Improving a minibinder against a phage gp6-like head-tail connector protein

The target is a phage gp6-like head-tail connector protein, from a family that helps join a phage's head to its tail. Its binding site is a mostly helical stretch near the C-terminus, met by an 87-residue, three-helix minibinder. Every structure and binding effect described here is computed, and none is measured.

Target sequence: MEETKQFHPLLAVFKERMKIFHDAEDGNLSRMLTSSEKAILDLTGAFDLSDSRTEELVLERARYLYNDQVEFFFTNFQGELLELSLQNHPIGGKEC

Starting binder: SSLQTLRRILAALQRLLRMPFSRETKRVLRRMIRATRRAIRELAGIYRAIGGTRAGRRAERRLLRRAYRELWRLHAELKRAIRAAAQ

This is the structural model for those sequences.
Amino acid sequence: MEETKQFHPLLAVFKERMKIFHDAEDGNLSRMLTSSEKAILDLTGAFDLSDSRTEELVLERARYLYNDQVEFFFTNFQGELLELSLQNHPIGGKEC
Amino acid sequence: SSLQTLRRILAALQRLLRMPFSRETKRVLRRMIRATRRAIRELAGIYRAIGGTRAGRRAERRLLRRAYRELWRLHAELKRAIRAAAQ
Repeated sequence: MEETKQFHPLLAVFKERMKIFHDAEDGNLSRMLTSSEKAILDLTGAFDLSDSRTEELVLERARYLYNDQVEFFFTNFQGELLELSLQNHPIGGKEC
Repeated sequence: SSLQTLRRILAALQRLLRMPFSRETKRVLRRMIRATRRAIRELAGIYRAIGGTRAGRRAERRLLRRAYRELWRLHAELKRAIRAAAQ
């Protein structure tokens, strides 16, 4: 079995998107994905990554972080983040 | 597209406005709705007039930056209003 508890579940998907074909950075990439998941869950109010829109935002934030561009991530995704936050907001709303 | 995202935000705000929130919370929701409608109108105007040009892309970026700065500030106010009413 893979050592999945040591690496973020999205690591394989992320490496494929970034065209990274080696394992030398796996620990670092996994930390970037973990950091990105925490940031996205905090911003959107989501509980997990079951919504593909939330997962995509995690992957995109990790890409910005990997490219040393994370300071631009929020500006570029403000709309998508706000939309999800309004959907998931603990203001008592359930999605219709 | 950015326009579709703003339209989905508007729809979400309108759904929230129909919920039994406090007067204060509904005031913030109405401010967010007005800001979102303004952004939609302005963005649609940019797309119609100069969409696809370098100037149009610059204008779109400036518009969205201003609009989302306001909307995220109001979103923070919304959360505070809901929290205050829940206490």

Initially, the binder's Ile9, Tyr68, Leu71, Trp72 and His75 surround target Leu82. Its Leu13, Leu16 and His75 touch target Leu86, and its Arg8 forms a salt bridge with target Glu83. Each design makes substitutions in the best binder so far, the incumbent, and is compared with it.

The first design changes leucine 16 to methionine, phenylalanine 21 to histidine, threonine 25 to valine and isoleucine 82 to tyrosine, and is predicted to bind more tightly than the start. Met16 keeps the contact with target Leu86 and adds Ile91 and Gly92, while His21 settles against target Ile91 and Val25 grazes it. Binder Tyr82 extends beyond target Ile91 to His89 and Pro90. Fuller coverage of this end of the site probably helps, though no single substitution can take the credit. All four are carried forward.

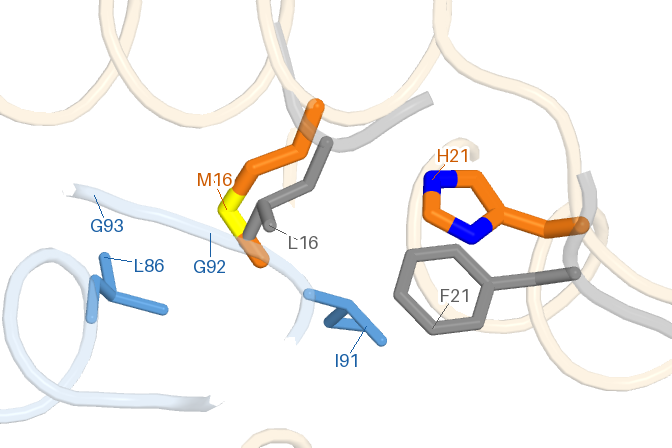
Leucine 16 to methionine and phenylalanine 21 to histidine, with old side chains gray, new ones orange, and target Leu86, Ile91, Gly92 and Gly93 blue. These views use one predicted model apiece and draw its polar contacts as dashes; the discussion ignores those that don't recur across predictions.

Applied to this binder, changing leucine 13 to phenylalanine, tyrosine 68 to glutamine and lysine 79 to threonine is predicted to be highly detrimental to binding. The replaced residues touch target Leu86, the Gln78–Gly79–Leu82 patch and His89, respectively. The new complex cannot be modeled reliably, so the cause is unresolved. The incumbent stays.

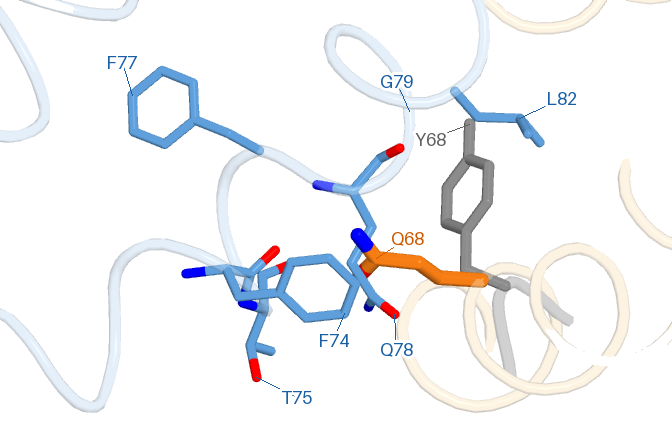
Tyrosine 68 to glutamine, overlaid on the incumbent's pose near target Gln78, Gly79 and Leu82.

Modeled next are arginine 15 to leucine, tyrosine 68 to phenylalanine, leucine 78 to glutamine and lysine 79 to arginine, which together appear to impair binding. Binder Phe68 and Arg79 keep their predecessors' partners, and position 15 still makes no lasting contact. The new glutamine touches target His89, whereas leucine lies against Ile91. Losing that nonpolar pairing may contribute, but its effect is not isolated. The set is dropped.

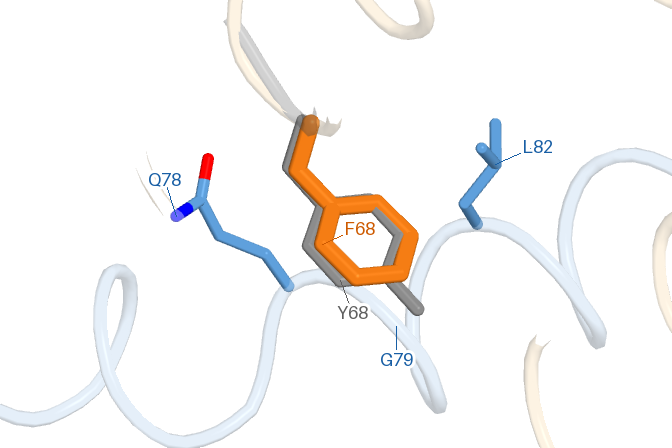
Tyrosine 68 to phenylalanine, beside target Gln78, Gly79 and Leu82.

After changing histidine 75 to tryptophan, predicted affinity is improved. Histidine touches target Leu82, Ser85 and Leu86 and hydrogen-bonds to Ser85. Tryptophan preserves all of this and also reaches target His89 and Ile91. Its larger ring system seems to suit a largely nonpolar surface while still offering a hydrogen-bond donor. This design becomes the incumbent.

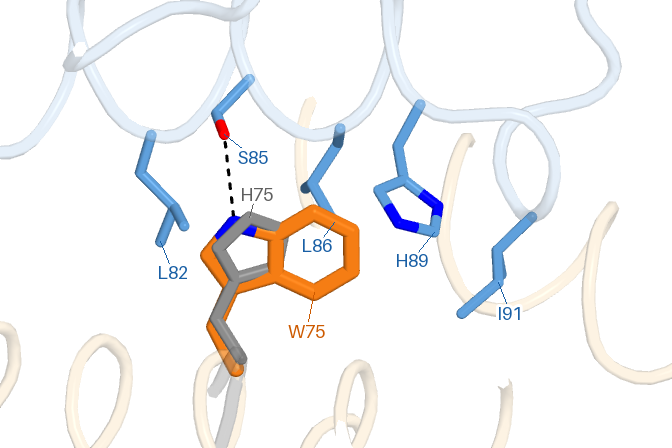
Histidine 75 to tryptophan, with target Leu82, Ser85, Leu86, His89 and Ile91.

With threonine 5 to glutamate, arginine 8 to glutamate, leucine 13 to isoleucine and methionine 16 to glutamine, computed binding worsens sharply. Glu8 puts a negative charge beside target Glu83, replacing a salt bridge with likely repulsion. Gln16 hydrogen-bonds to the backbone of target Gly92 but gives up Leu86 and Ile91, and binder Trp75 loses its hydrogen bond. Glu5 and Ile13 keep the earlier contacts, making positions 8 and 16 the likelier causes. Nothing is retained.

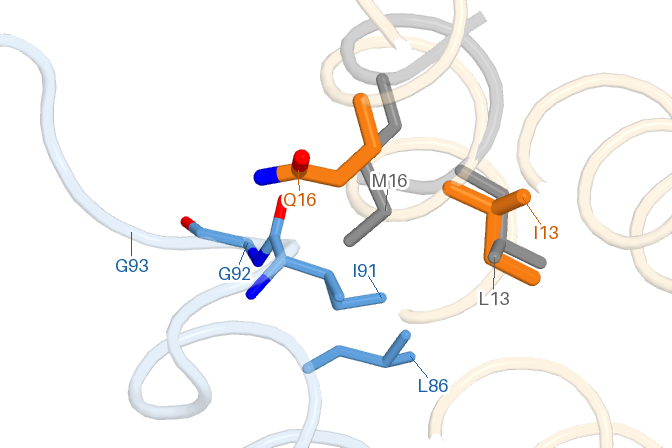
Methionine 16 to glutamine and leucine 13 to isoleucine, near target Leu86, Ile91 and Gly92.

Relative to the incumbent, arginine 15 to tyrosine seems to leave modeled complex formation unaffected. Arginine hydrogen-bonds to the backbone of target Gly92, which tyrosine only brushes. That bond is apparently worth little, as is common where water competes for polar groups. Arg15 remains.

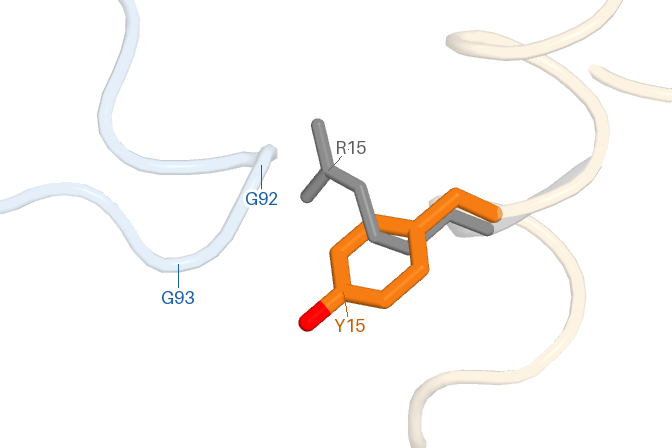
Arginine 15 to tyrosine, beside target Gly92 and Gly93.

A design changing leucine 71 to lysine is expected to bind far more loosely than the incumbent. Leu71 rests against target Leu82, and with lysine no dependable arrangement of the complex emerges. The probable reason is the cost of burying a charge among nonpolar side chains. Leucine is kept.

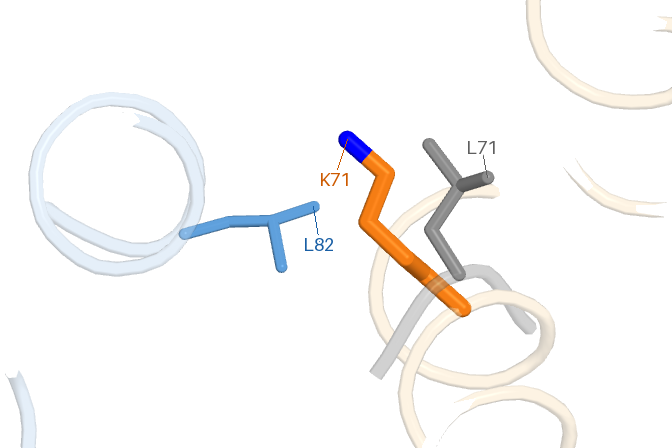
Leucine 71 to lysine, overlaid on the incumbent's pose beside target Leu82.

In this binder, leucine 78 to tyrosine is predicted to be neutral for binding. The side chain trades target Ile91 for His89, while binder Met16 loses target Leu86 and Ile91, and binder Arg15 loses its hydrogen bond. The new aromatic contact may offset these losses, but the incumbent is not displaced.

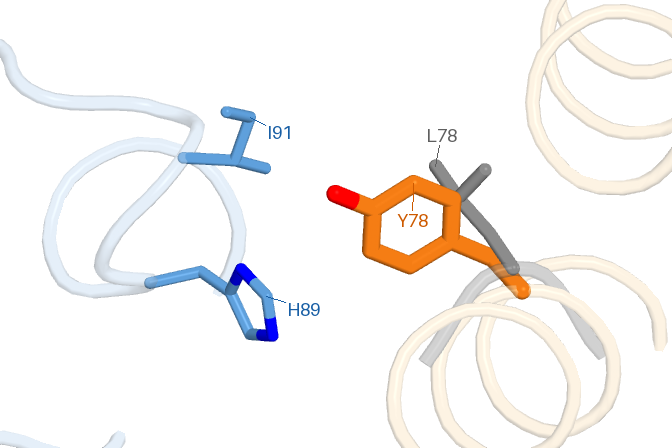
Leucine 78 to tyrosine, with target His89 and Ile91.

The next model combines tyrosine 47 to arginine, tryptophan 72 to tyrosine, tryptophan 75 to tyrosine and tyrosine 82 to isoleucine, and it is expected to bind less well. Position 47 has no stable target contact either way. Tyr72 hydrogen-bonds to the target's backbone but no longer touches target Leu81. Tyr75 falls short of target His89 and Ile91, and binder Ile82 gives up target His89 and Pro90. The smaller side chains plausibly cover too little surface, and the design is set aside.

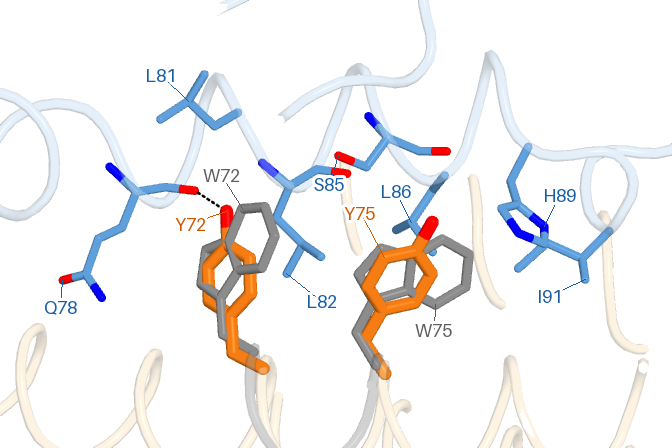
Tryptophans 72 and 75 to tyrosine, along the target from Gln78 to Ile91.

After changing leucine 13 to phenylalanine, leucine 71 to arginine and leucine 78 to tyrosine, predicted affinity is greatly reduced. These leucines touch target Leu86, Leu82 and Ile91, respectively, and the new binder cannot be placed with confidence. Tyr78 alone looks neutral, whereas Arg71 repeats the charge of the earlier lysine and is a natural suspect. Phe13 may also contribute. The incumbent stands.

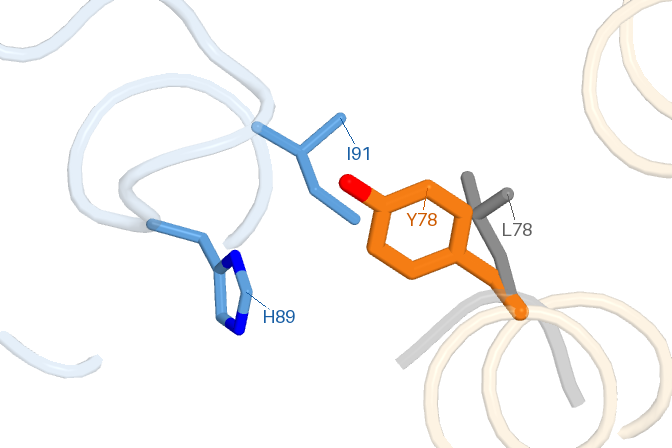
Leucine 78 to tyrosine, overlaid on the incumbent's pose near target His89 and Ile91.

With arginine 15 to lysine, arginine 65 to phenylalanine and tyrosine 68 to tryptophan, computed binding holds. Trp68 covers the same target Gln78, Gly79 and Leu82 as tyrosine, suggesting that a larger ring adds little here. Binder Phe65 and Met32 gain contact with target Thr75 and Leu82, respectively, while binder Lys15 disengages and binder Leu13 loses target Leu86. Gains and losses may cancel, and the substitutions are not adopted.

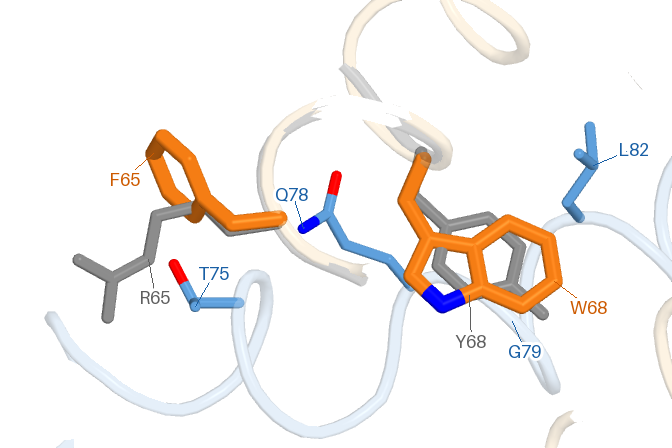
Tyrosine 68 to tryptophan and arginine 65 to phenylalanine, with target Thr75, Gln78, Gly79 and Leu82.

Relative to the incumbent, isoleucine 9 to tyrosine, methionine 19 to tyrosine, tryptophan 75 to isoleucine and tyrosine 82 to leucine are predicted to disfavor complex formation strongly. No trustworthy structure results, so any explanation is tentative. Two broadly contacting rings disappear, and tyrosine may crowd the space Ile9 occupies against target Leu82, Glu83 and Leu86. All four are discarded.

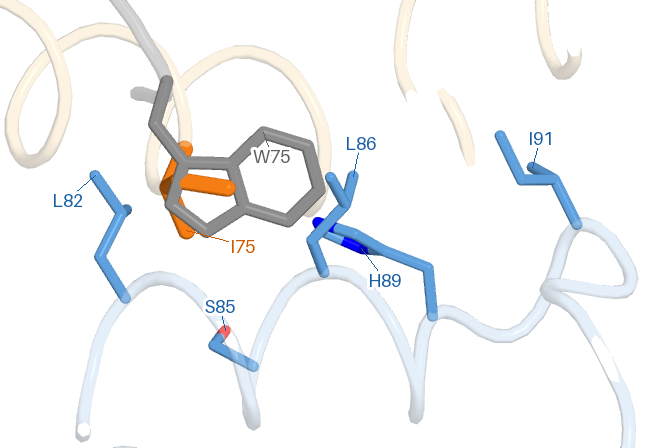
Tryptophan 75 to isoleucine, with target Leu82, Ser85, Leu86, His89 and Ile91.

Changing arginine 65 to glutamine gives predicted binding that is probably indistinguishable from the incumbent's. Arginine skims target Thr75 and Gln78, whereas glutamine sits against Thr75. Binder Arg15 also loses its hydrogen bond. These small shifts seem to bring no net benefit, so Arg65 stays.

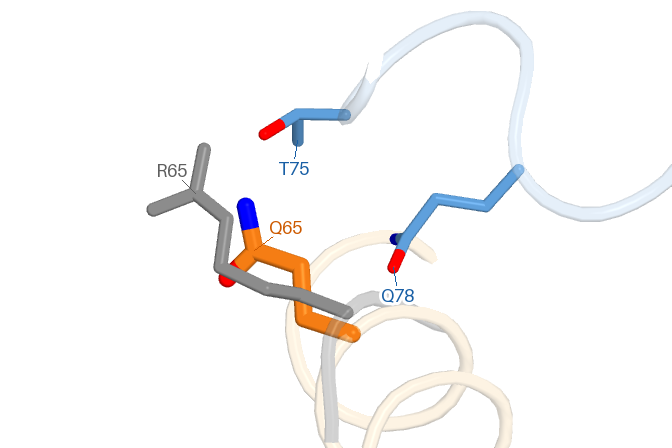
Arginine 65 to glutamine, beside target Thr75 and Gln78.

Applied together, threonine 5 to serine, methionine 16 to tyrosine and tryptophan 75 to threonine are predicted to be severely detrimental to binding. Ser5 leaves target Gly79, and Tyr16 exchanges close packing against target Leu86 for a hydrogen bond to its backbone. Binder Thr75 only grazes target Leu82 and Leu86, and binder Lys79 loses target His89. Removing tryptophan's broad surface is a likely contributor, though it is not tested alone here. The incumbent is kept.

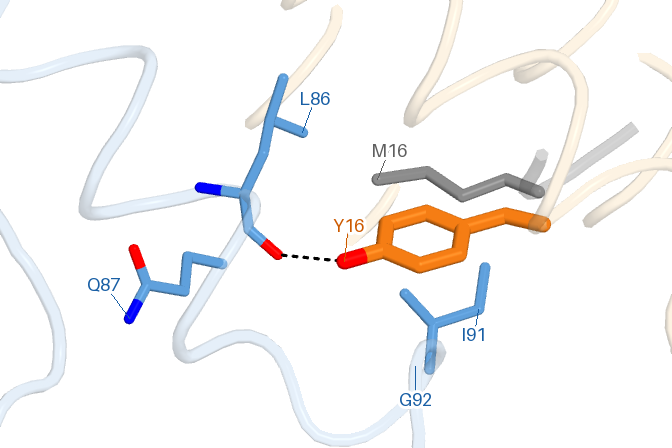
Methionine 16 to tyrosine, with target Leu86, Gln87, Ile91 and Gly92.

Modeled in this case are alanine 12 to isoleucine, isoleucine 46 to leucine and arginine 65 to asparagine, and they appear to enhance binding. Ile12 reaches target Gln87, where the short alanine has no lasting contact, and Asn65 turns a glancing touch on target Gln78 into a hydrogen bond. Position 46 stays out of the interface. Either new contact could explain the gain, and all three substitutions enter the new incumbent.

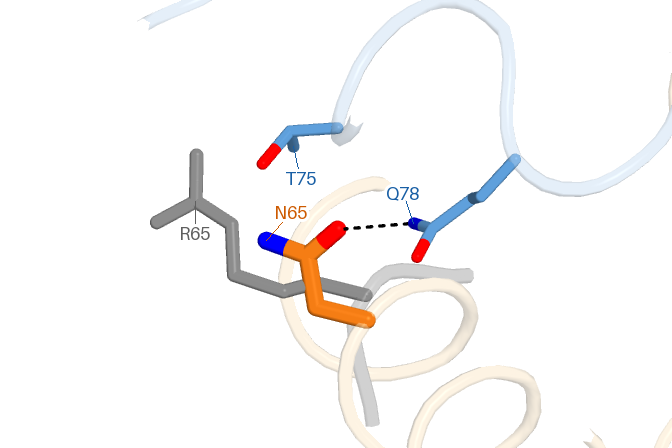
Arginine 65 to asparagine, beside target Thr75 and Gln78.

After changing methionine 19 to isoleucine, leucine 71 to glycine and tryptophan 75 to leucine, predicted affinity is reduced. Position 19 remains at the fringe of the interface. Gly71, lacking a side chain, scarcely meets target Leu82, and Leu75 keeps only that residue among tryptophan's partners. Binder Met16 also loses target Leu86. Thinner packing at the center of the site is the probable cost, and the set is dropped.

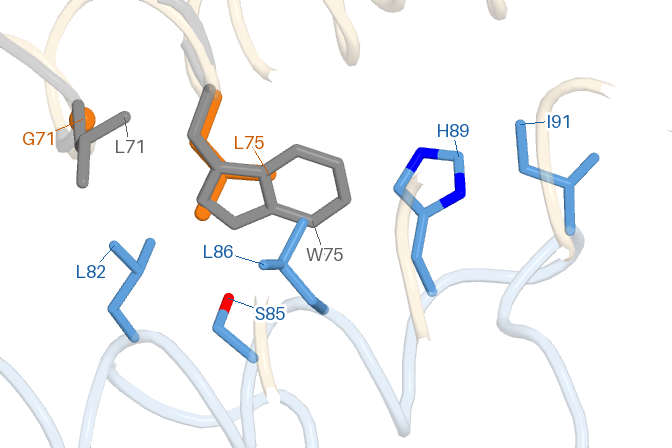
Tryptophan 75 to leucine and leucine 71 to glycine, with target Leu82, Ser85, Leu86, His89 and Ile91.

With isoleucine 9 to methionine, methionine 19 to isoleucine, asparagine 65 to aspartate and tyrosine 68 to isoleucine, computed binding worsens. Met9 and Asp65 preserve their predecessors' contacts, Ile19 rests against target Gly92, and binder Ile12 gains target Leu86. Ile68 no longer reaches target Leu82, which may matter, but the contacts do not clearly explain the decline. None of the four is adopted.

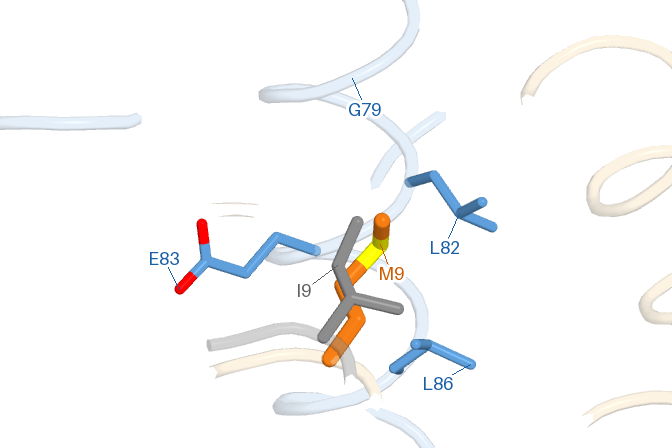
Isoleucine 9 to methionine, with target Gly79, Leu82, Glu83 and Leu86.

The best design overall is the remaining incumbent, which is predicted to bind far better than the start and has a confidently modeled interface. Its new residues are Ile12, Met16, His21, Val25, Leu46, Asn65, Trp75 and Tyr82.

Final binder: SSLQTLRRILAILQRMLRMPHSREVKRVLRRMIRATRRAIRELAGLYRAIGGTRAGRRAERRLLNRAYRELWRLWAELKRAYRAAAQ

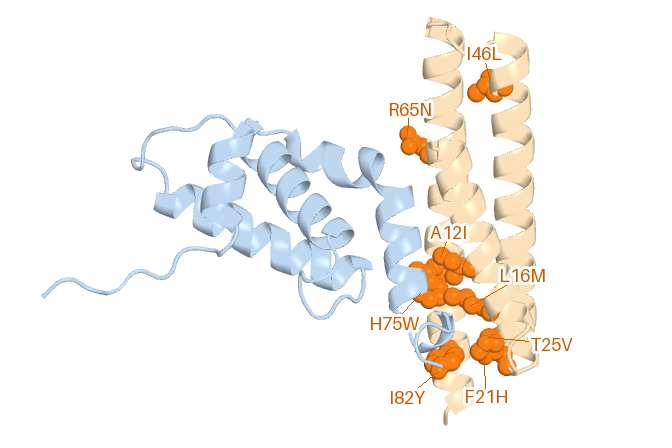
The final complex, with the target pale blue, the binder pale orange and the side chains that differ from the start as orange spheres.

The predictions favor a binder that covers target Leu82, Leu86 and Ile91 with nonpolar and aromatic side chains. The clearest preference is tryptophan at binder position 75, which spans all three and hydrogen-bonds to target Ser85. Around target Leu82, the models favor aliphatic residues at binder positions 9 and 71 and aromatic rings at 68 and 72. Binder Leu13, Met16, Leu78 and Tyr82 extend the coverage toward the target's C-terminus. At the edges, binder Arg8, Ile12 and Asn65 complement target Glu83, Gln87 and Gln78, respectively, while binder position 15 tolerates change.

The predictions argue against a positive charge at binder position 71 and smaller side chains at 75. With less certainty, because these substitutions come in groups, they also discourage a negative charge at 8, a polar residue at 16, phenylalanine at 13 and removing the rings at 68 or 82.